# Fitting a minibinder to hydrogenase maturation factor HypA 2

A binder for this site has to cover nonpolar patches on helices, accommodate the charged side chains around them, and offer hydrogen bonds to exposed backbone. The target is hydrogenase maturation factor HypA 2 from Bradyrhizobium diazoefficiens, and the binder is a 77-residue minibinder.

Target sequence: MHEMALCEGIIGIVEEEARKRAFAKVNVVCLEIGALSHVAPEALQFCFEAVAARTIAQGAKLEIVETPGTAWCMACSKSVEIKQRYEPCPSCGGYQLQVTGGEEMRVRELEVD

Starting binder: NLVIDENGKLRFRFSDEERERLRKILEKYEGKGYAFDDDDFERFLDKIYELKVVYGFDEKFIKYLEEKLEKFWKKYQ

Here is the predicted structure of the unmutated complex.
């Protein structure tokens, strides 16, 4: 996993968007991270402080909102929540699941000055 | 899309279209495997060097980052 590079990418985006809109400072970067994402939130939080130094986001908080993992269970014909890829359906114990959500990380919003 | 939140703070909320565009940009940085691997460790060291040598951050902050990295690296060994 490349948490350092990901943080560098996030900061690059934040600086470009702040430049376009003339924000003076970024105090919070808010991310949505899916429960099924490969991103480790605690590692990302750790990396962010160093990567944000000497940028418009220096000292900013990385605020993380987790979104649930969801899948369609073909056996149960219903949507279920899952916490890990490849786990069995929590209702029936079967493995006929199609992941429908919670796989992505997205930059949601910024708190700015 | 600027809004004032419940705490009186100015928030810029990306539209759904913007969020998807930014997601695609970030997709190339995502990898697989375990969290905070050898590449992350080396990049963090490079960042510490950059902050110290290129930007002249004070030694107290640099030492804070070095100690933090050592502690975190032991967790992910």
């Amino acid at each position: 996993m490349h948490e350092m590079a990901l943080c560098e990418g996030i900061i690059g985006i934040v600086e470009e968007e702040a430049r376009k809109r003339a924000f003076a400072k970024v105090n919070v970067v808010c991310l949505e991270i899916g429960a099924l994402s490969h991103v480790a939130p605690e590692a990302l939080q750790f990396c962010f402080e160093a990567v944000a130094a000497r940028t418009i986001a220096q000292g900013a908080k990385l605020e993380i909102v987790e979104t649930p993992g969801t899948a369609w269970c073909m056996a149960c014909s219903k949507s279920v929540e899952i916490k890990q890829r490849y786990e069995p359906c929590p209702s029936c114990g079967g493995y006929q699941l199609q992941v429908t959500g919670g796989e992505e990380m997205r930059v949601r919003e910024l708190e700015v000055d | 899309n600027l809004v004032i939140d419940e705490n009186g703070k100015l928030r810029f909320r990306f539209s759904d279209e913007e969020r998807e565009r930014l997601r695609k940009i970030l997709e190339k940085y995502e990898g697989k495997g375990y969290a905070f691997d050898d590449d992350d460790f080396e990049r963090f060291l490079d960042k510490i060097y950059e902050l110290k040598v290129v930007y002249g951050f004070d030694e107290k902050f640099i030492k804070y980052l070095e100690e933090k990295l050592e502690k975190f690296w032991k967790k992910y060994q």

None of these binders has been made or tested; structures and binding effects alike are computed. Each design edits the template, meaning the best design so far. Residues belong to the binder unless marked as the target's.

## 1. Arg19Asn

Which binds more tightly, the Arg19Asn design or the template?

Prediction: Neither; they look equivalent. In the first helix, Arg19 hydrogen-bonds to the backbone of target Arg108 but brings two positive charges together. Neutral Asn19 bonds to the backbone of target Val107 and rests against target Arg106, plausibly an even trade. The template stays.

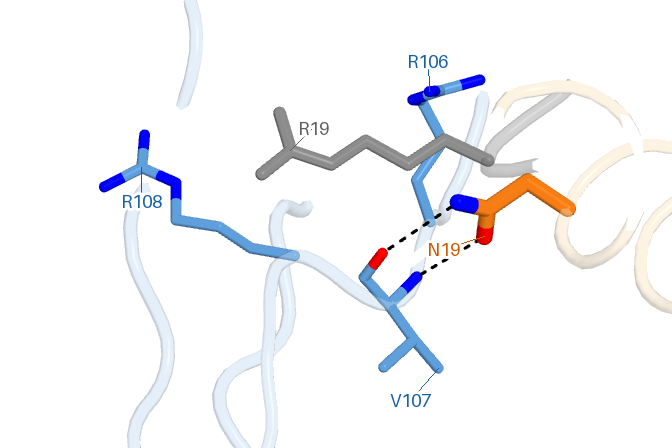
Arg19Asn beside target Arg106, Val107 and Arg108, with the old side chain gray, the new one orange and target residues blue. The close-ups each come from a single predicted structure, whose polar contacts are dashed; a bond that most other predictions lack is treated as absent in the text.

## 2. Leu2Ile + Arg19Asn

What happens to binding with Leu2Ile + Arg19Asn?

Prediction: It stays put. On the first strand, isoleucine meets target Phe23 as leucine does, while Asn19 again bonds to the backbone of target Val107. Neither edit is kept.

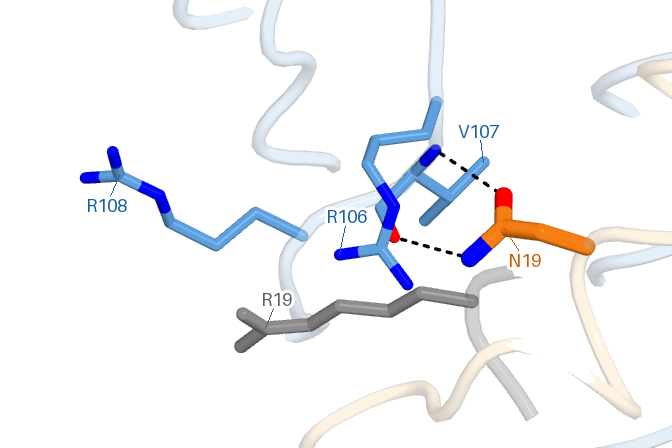
Arg19Asn with target Arg106, Val107 and Arg108.

## 3. Arg11Tyr

Is Arg11Tyr harmful or helpful to the complex?

Prediction: Roughly neutral. The second strand gives up salt bridges to target Glu63, Glu109 and Glu111. Tyrosine lies along target residues 109 to 111, and Lys9 now pairs with target Glu111, which may compensate. The template stands.

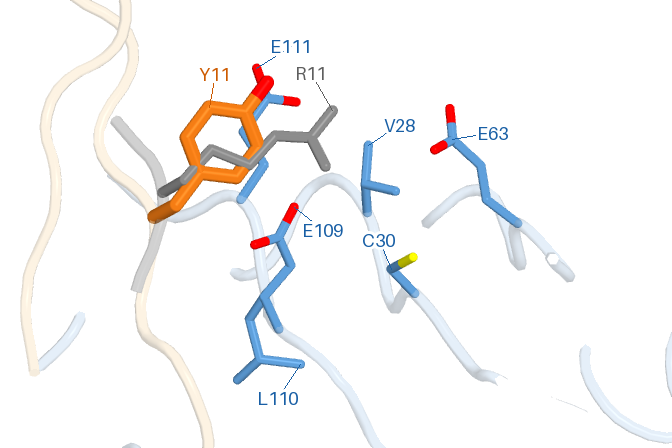
Arg11Tyr among target residues including Glu63, Glu109 and Glu111.

## 4. Lys9Asn + Leu51Phe

Does Lys9Asn + Leu51Phe or the template bind more tightly?

Prediction: The template, by far. Its Lys9 touches target Glu111, and its Leu51, in the second helix, touches target Ala53. The edited binder cannot be placed reliably, so contacts do not explain the loss or single out either edit.

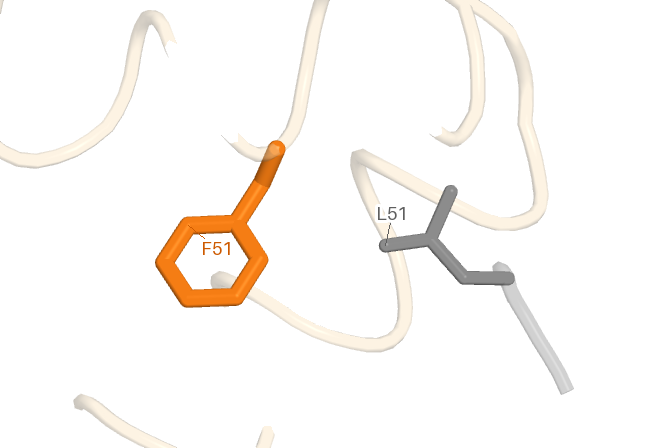
Leu51Phe, with the old binder laid onto the new pose and no target residue near enough to draw.

## 5. Leu10Lys + Arg19Gln + Lys75Ala

Suppose we introduce Leu10Lys + Arg19Gln + Lys75Ala. What happens to binding?

Prediction: Little changes. Position 10 keeps its backbone hydrogen bond with target Val112, a bond that needs no particular side chain. Gln19 only grazes the target, and Ala75 gives up just a faint contact with target Glu42. The template is retained.

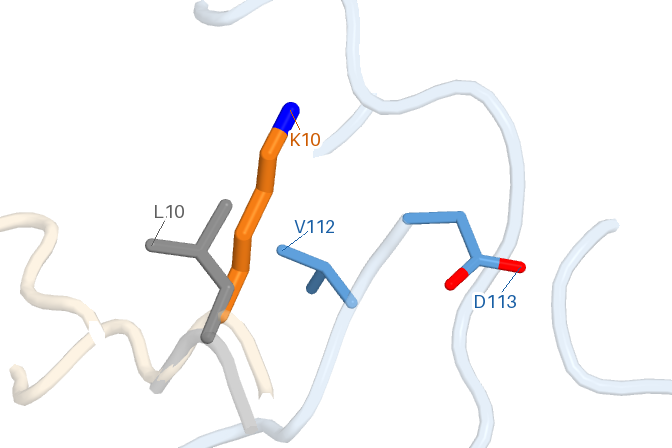
Leu10Lys beside target Val112 and Asp113.

## 6. Gly33Trp + Phe72Trp

Does Gly33Trp + Phe72Trp help or harm the complex?

Prediction: It harms it. Gly33 only brushes target Met1, whereas Trp33 reaches target Leu6, Val39 and Met105, and neighboring Tyr34 loses its backbone bond to target Met1. Trp72 keeps phenylalanine's partners. Added bulk may distort the loop, though either edit could be responsible. Both are dropped.

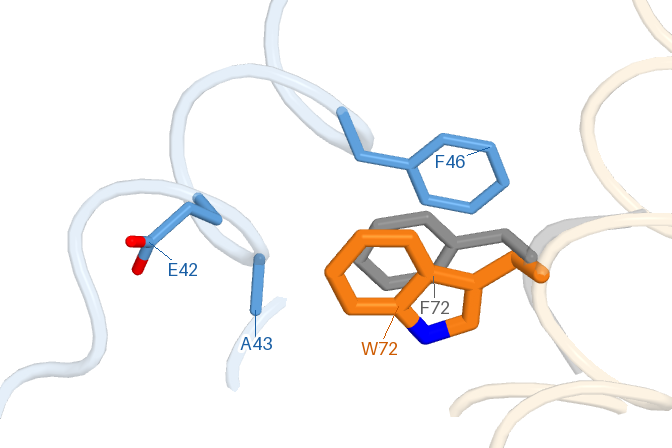
Phe72Trp against target Glu42, Ala43 and Phe46.

## 7. Phe12Trp + Lys47Leu + Lys75His

Compare Phe12Trp + Lys47Leu + Lys75His with the template: which binds more tightly?

Prediction: The template, by a wide margin. There, Phe12 sits against target Arg21 and Phe23 and pairs its backbone with target Leu110, Lys47 touches target Ala50, and Lys75 is peripheral. No dependable arrangement emerges for the edited complex, leaving the cause unresolved.

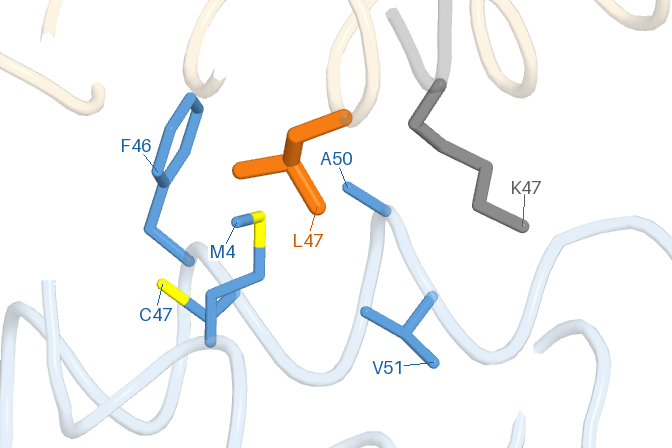
Lys47Leu with target Met4, Phe46, Cys47, Ala50 and Val51.

## 8. Arg23Asp + Tyr55Gln

How does binding respond to Arg23Asp + Tyr55Gln?

Prediction: It holds steady. Arg23 forms a salt bridge with target Glu104; Asp23 pairs instead with target Arg106 and bonds to the backbone of target Met105. Having both charges nearby may make the reversal tolerable. Gln55 loses tyrosine's contact with target Arg54. The template stays.

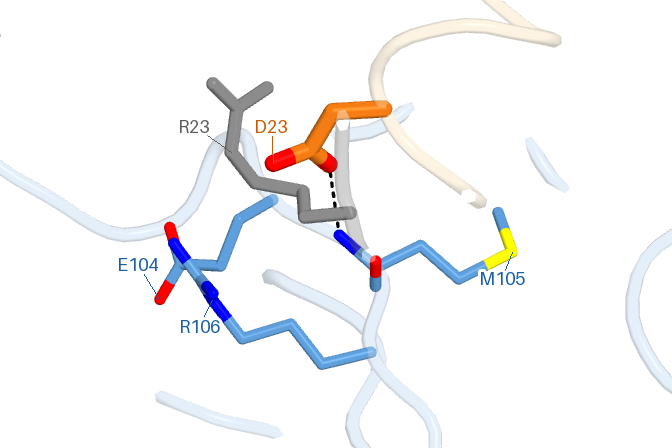
Arg23Asp near target Glu104, Met105 and Arg106, with the old binder laid onto the new pose.

## 9. Arg19Asn + Phe44Ala + Phe72Leu

Is Arg19Asn + Phe44Ala + Phe72Leu harmful or helpful?

Prediction: Helpful, and this becomes the template. In the second helix, Ala44 still touches target Met4 and Phe46 but no longer target Cys47 and Ala50. In the third, Leu72 keeps target Glu42, Ala43 and Phe46 as partners. Asn19 repeats its earlier contacts.

Because Arg19Asn alone is neutral, the gain probably involves one or both smaller side chains, which may let the helices settle around target Phe46.

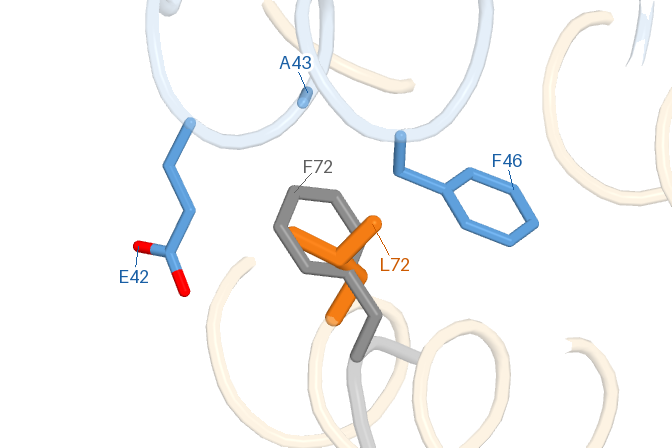
Phe72Leu against target Glu42, Ala43 and Phe46.

## 10. Asp40Lys

Which holds the target more tightly, Asp40Lys or the template?

Prediction: The template, by a long way. Despite the nearby negative charge of target Glu3, Asp40 hydrogen-bonds to the backbone of target Glu3 and Met4. Lys40 loses those bonds, instead touching target Met1 and bonding to target His2. Aspartate probably caps the exposed amide groups at the start of this target helix, something lysine's ammonium group cannot do.

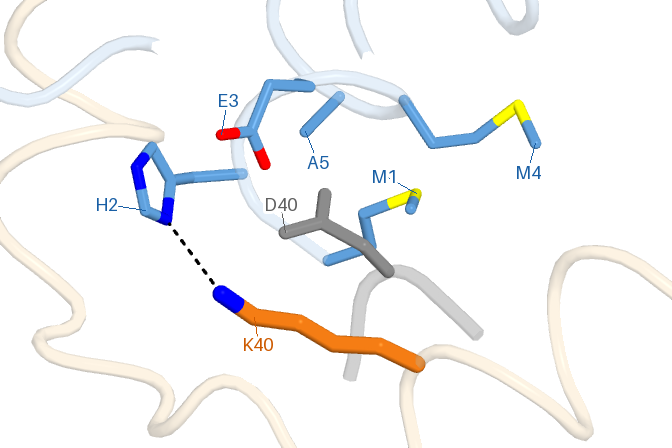
Asp40Lys beside target Met1 through Ala5.

## 11. Tyr34Pro

What does introducing Tyr34Pro do to binding?

Prediction: Binding increases slightly, and the edit joins the template. Proline preserves this loop position's backbone bond with target Met1, and Gly33 gains one too. Its ring restricts backbone motion and may steady a suitable loop shape.

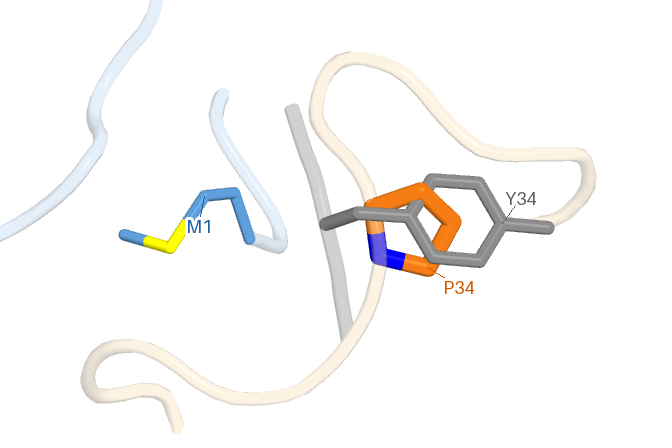
Tyr34Pro beside target Met1.

## 12. Leu26Ala + Leu69Ala

Is the complex helped or harmed by Leu26Ala + Leu69Ala?

Prediction: Helped, and both edits carry forward. Position 26 shifts from target Leu6 to target Met105, while nearby Leu22 gains contact with target Gly9 and Met105. Ala69 still meets target Phe46. Smaller side chains may seat the helices better, but the two contributions cannot be separated.

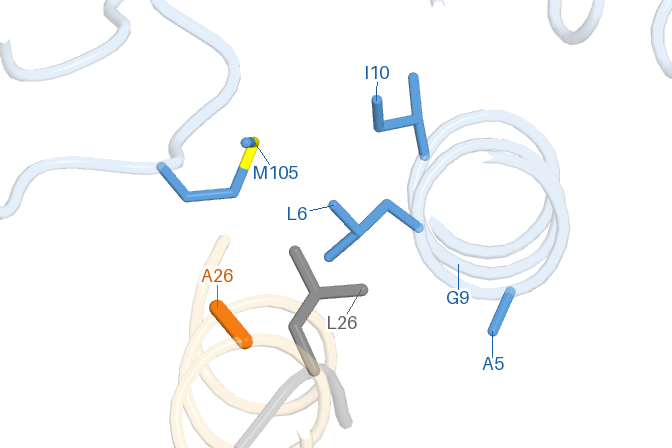
Leu26Ala among target Ala5, Leu6, Gly9, Ile10 and Met105.

## 13. Phe12Tyr + Tyr29Phe

Set Phe12Tyr + Tyr29Phe beside the template: which is the tighter binder?

Prediction: Neither stands out. Tyr12 retains the ring's contacts and adds a hydrogen bond to target Arg21. Phe29 meets target His2 and Ala5 as tyrosine does. The rings seem to matter more than their hydroxyls, and the template is unchanged.

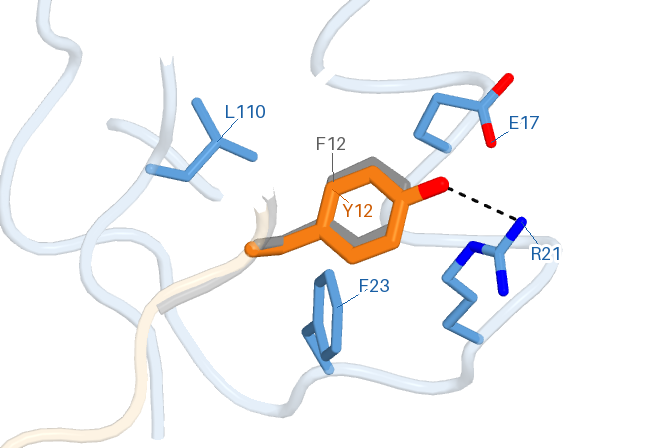
Phe12Tyr with target Glu17, Arg21, Phe23 and Leu110.

## 14. Glu18Leu + Phe57Tyr

If Glu18Leu + Phe57Tyr goes in, what happens to binding?

Prediction: It decreases slightly. Leu18 removes a negative charge beside target Glu17 and reaches target Ile13. Tyr57 stays against target Ala53 and Arg54, adding hydrogen bonds to the latter's backbone and to target Gln58. These apparent gains do not explain the result, although Leu2 does lose target Phe23. Neither edit is kept.

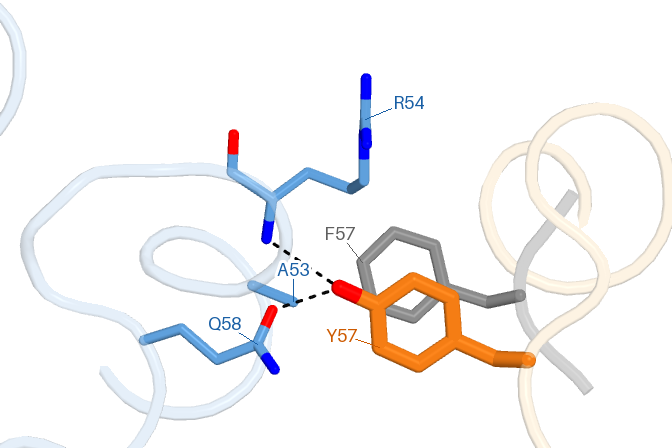
Phe57Tyr beside target Ala53, Arg54 and Gln58.

## 15. Asp39Glu

Is Asp39Glu helpful or harmful?

Prediction: Neither; it is about neutral. The longer acid in the second helix still touches target His2 but loses the hydrogen bond to it, suggesting that this bond contributes little. The template stands.

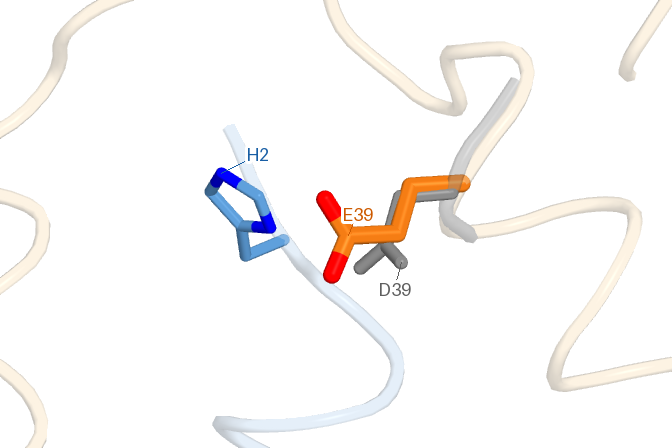
Asp39Glu beside target His2.

## What this target wants

The best design overall is number 12, carrying Arg19Asn + Leu26Ala + Tyr34Pro + Phe44Ala + Leu69Ala + Phe72Leu. It is predicted to bind far better than the start, with a confidently modelled interface.

Final binder: NLVIDENGKLRFRFSDEENERLRKIAEKYEGKGPAFDDDDFERALDKIYELKVVYGFDEKFIKYLEEKAEKLWKKYQ

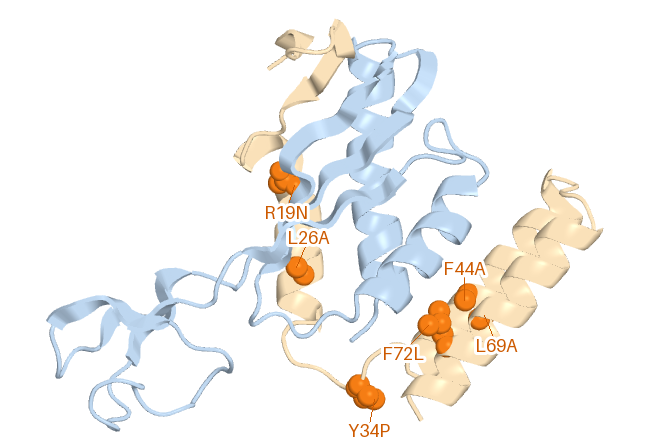
The whole final complex, with the target pale blue, the binder pale orange and side chains that differ from the start as orange spheres.

The predictions favor a binder that engages the target's backbone in two places. At the target's amino terminus, Asp40 supplies a hydrogen-bond acceptor, while loop residues 32 to 34 hold target Met1, with proline slightly preferred at 34. Along the target's strand, Leu10, Phe12 and Phe14 pair with target Val112, Leu110 and Arg108. Phenylalanine or tyrosine suits position 12, and positions 10, 11 and 19 tolerate changes of charge.

Against the target's helices, the predictions favor compact nonpolar side chains, judged in combination: alanine at 26, 44 and 69, and leucine at 72. The last three join Phe36 around target Phe46.

They disfavor lysine at 40, and every tested combination that introduces a larger aromatic ring system at 12, 33, 51 or 72, although individual blame there is uncertain. Extra hydrogen bonds or fewer like-charge neighbors do not by themselves ensure tighter predicted binding.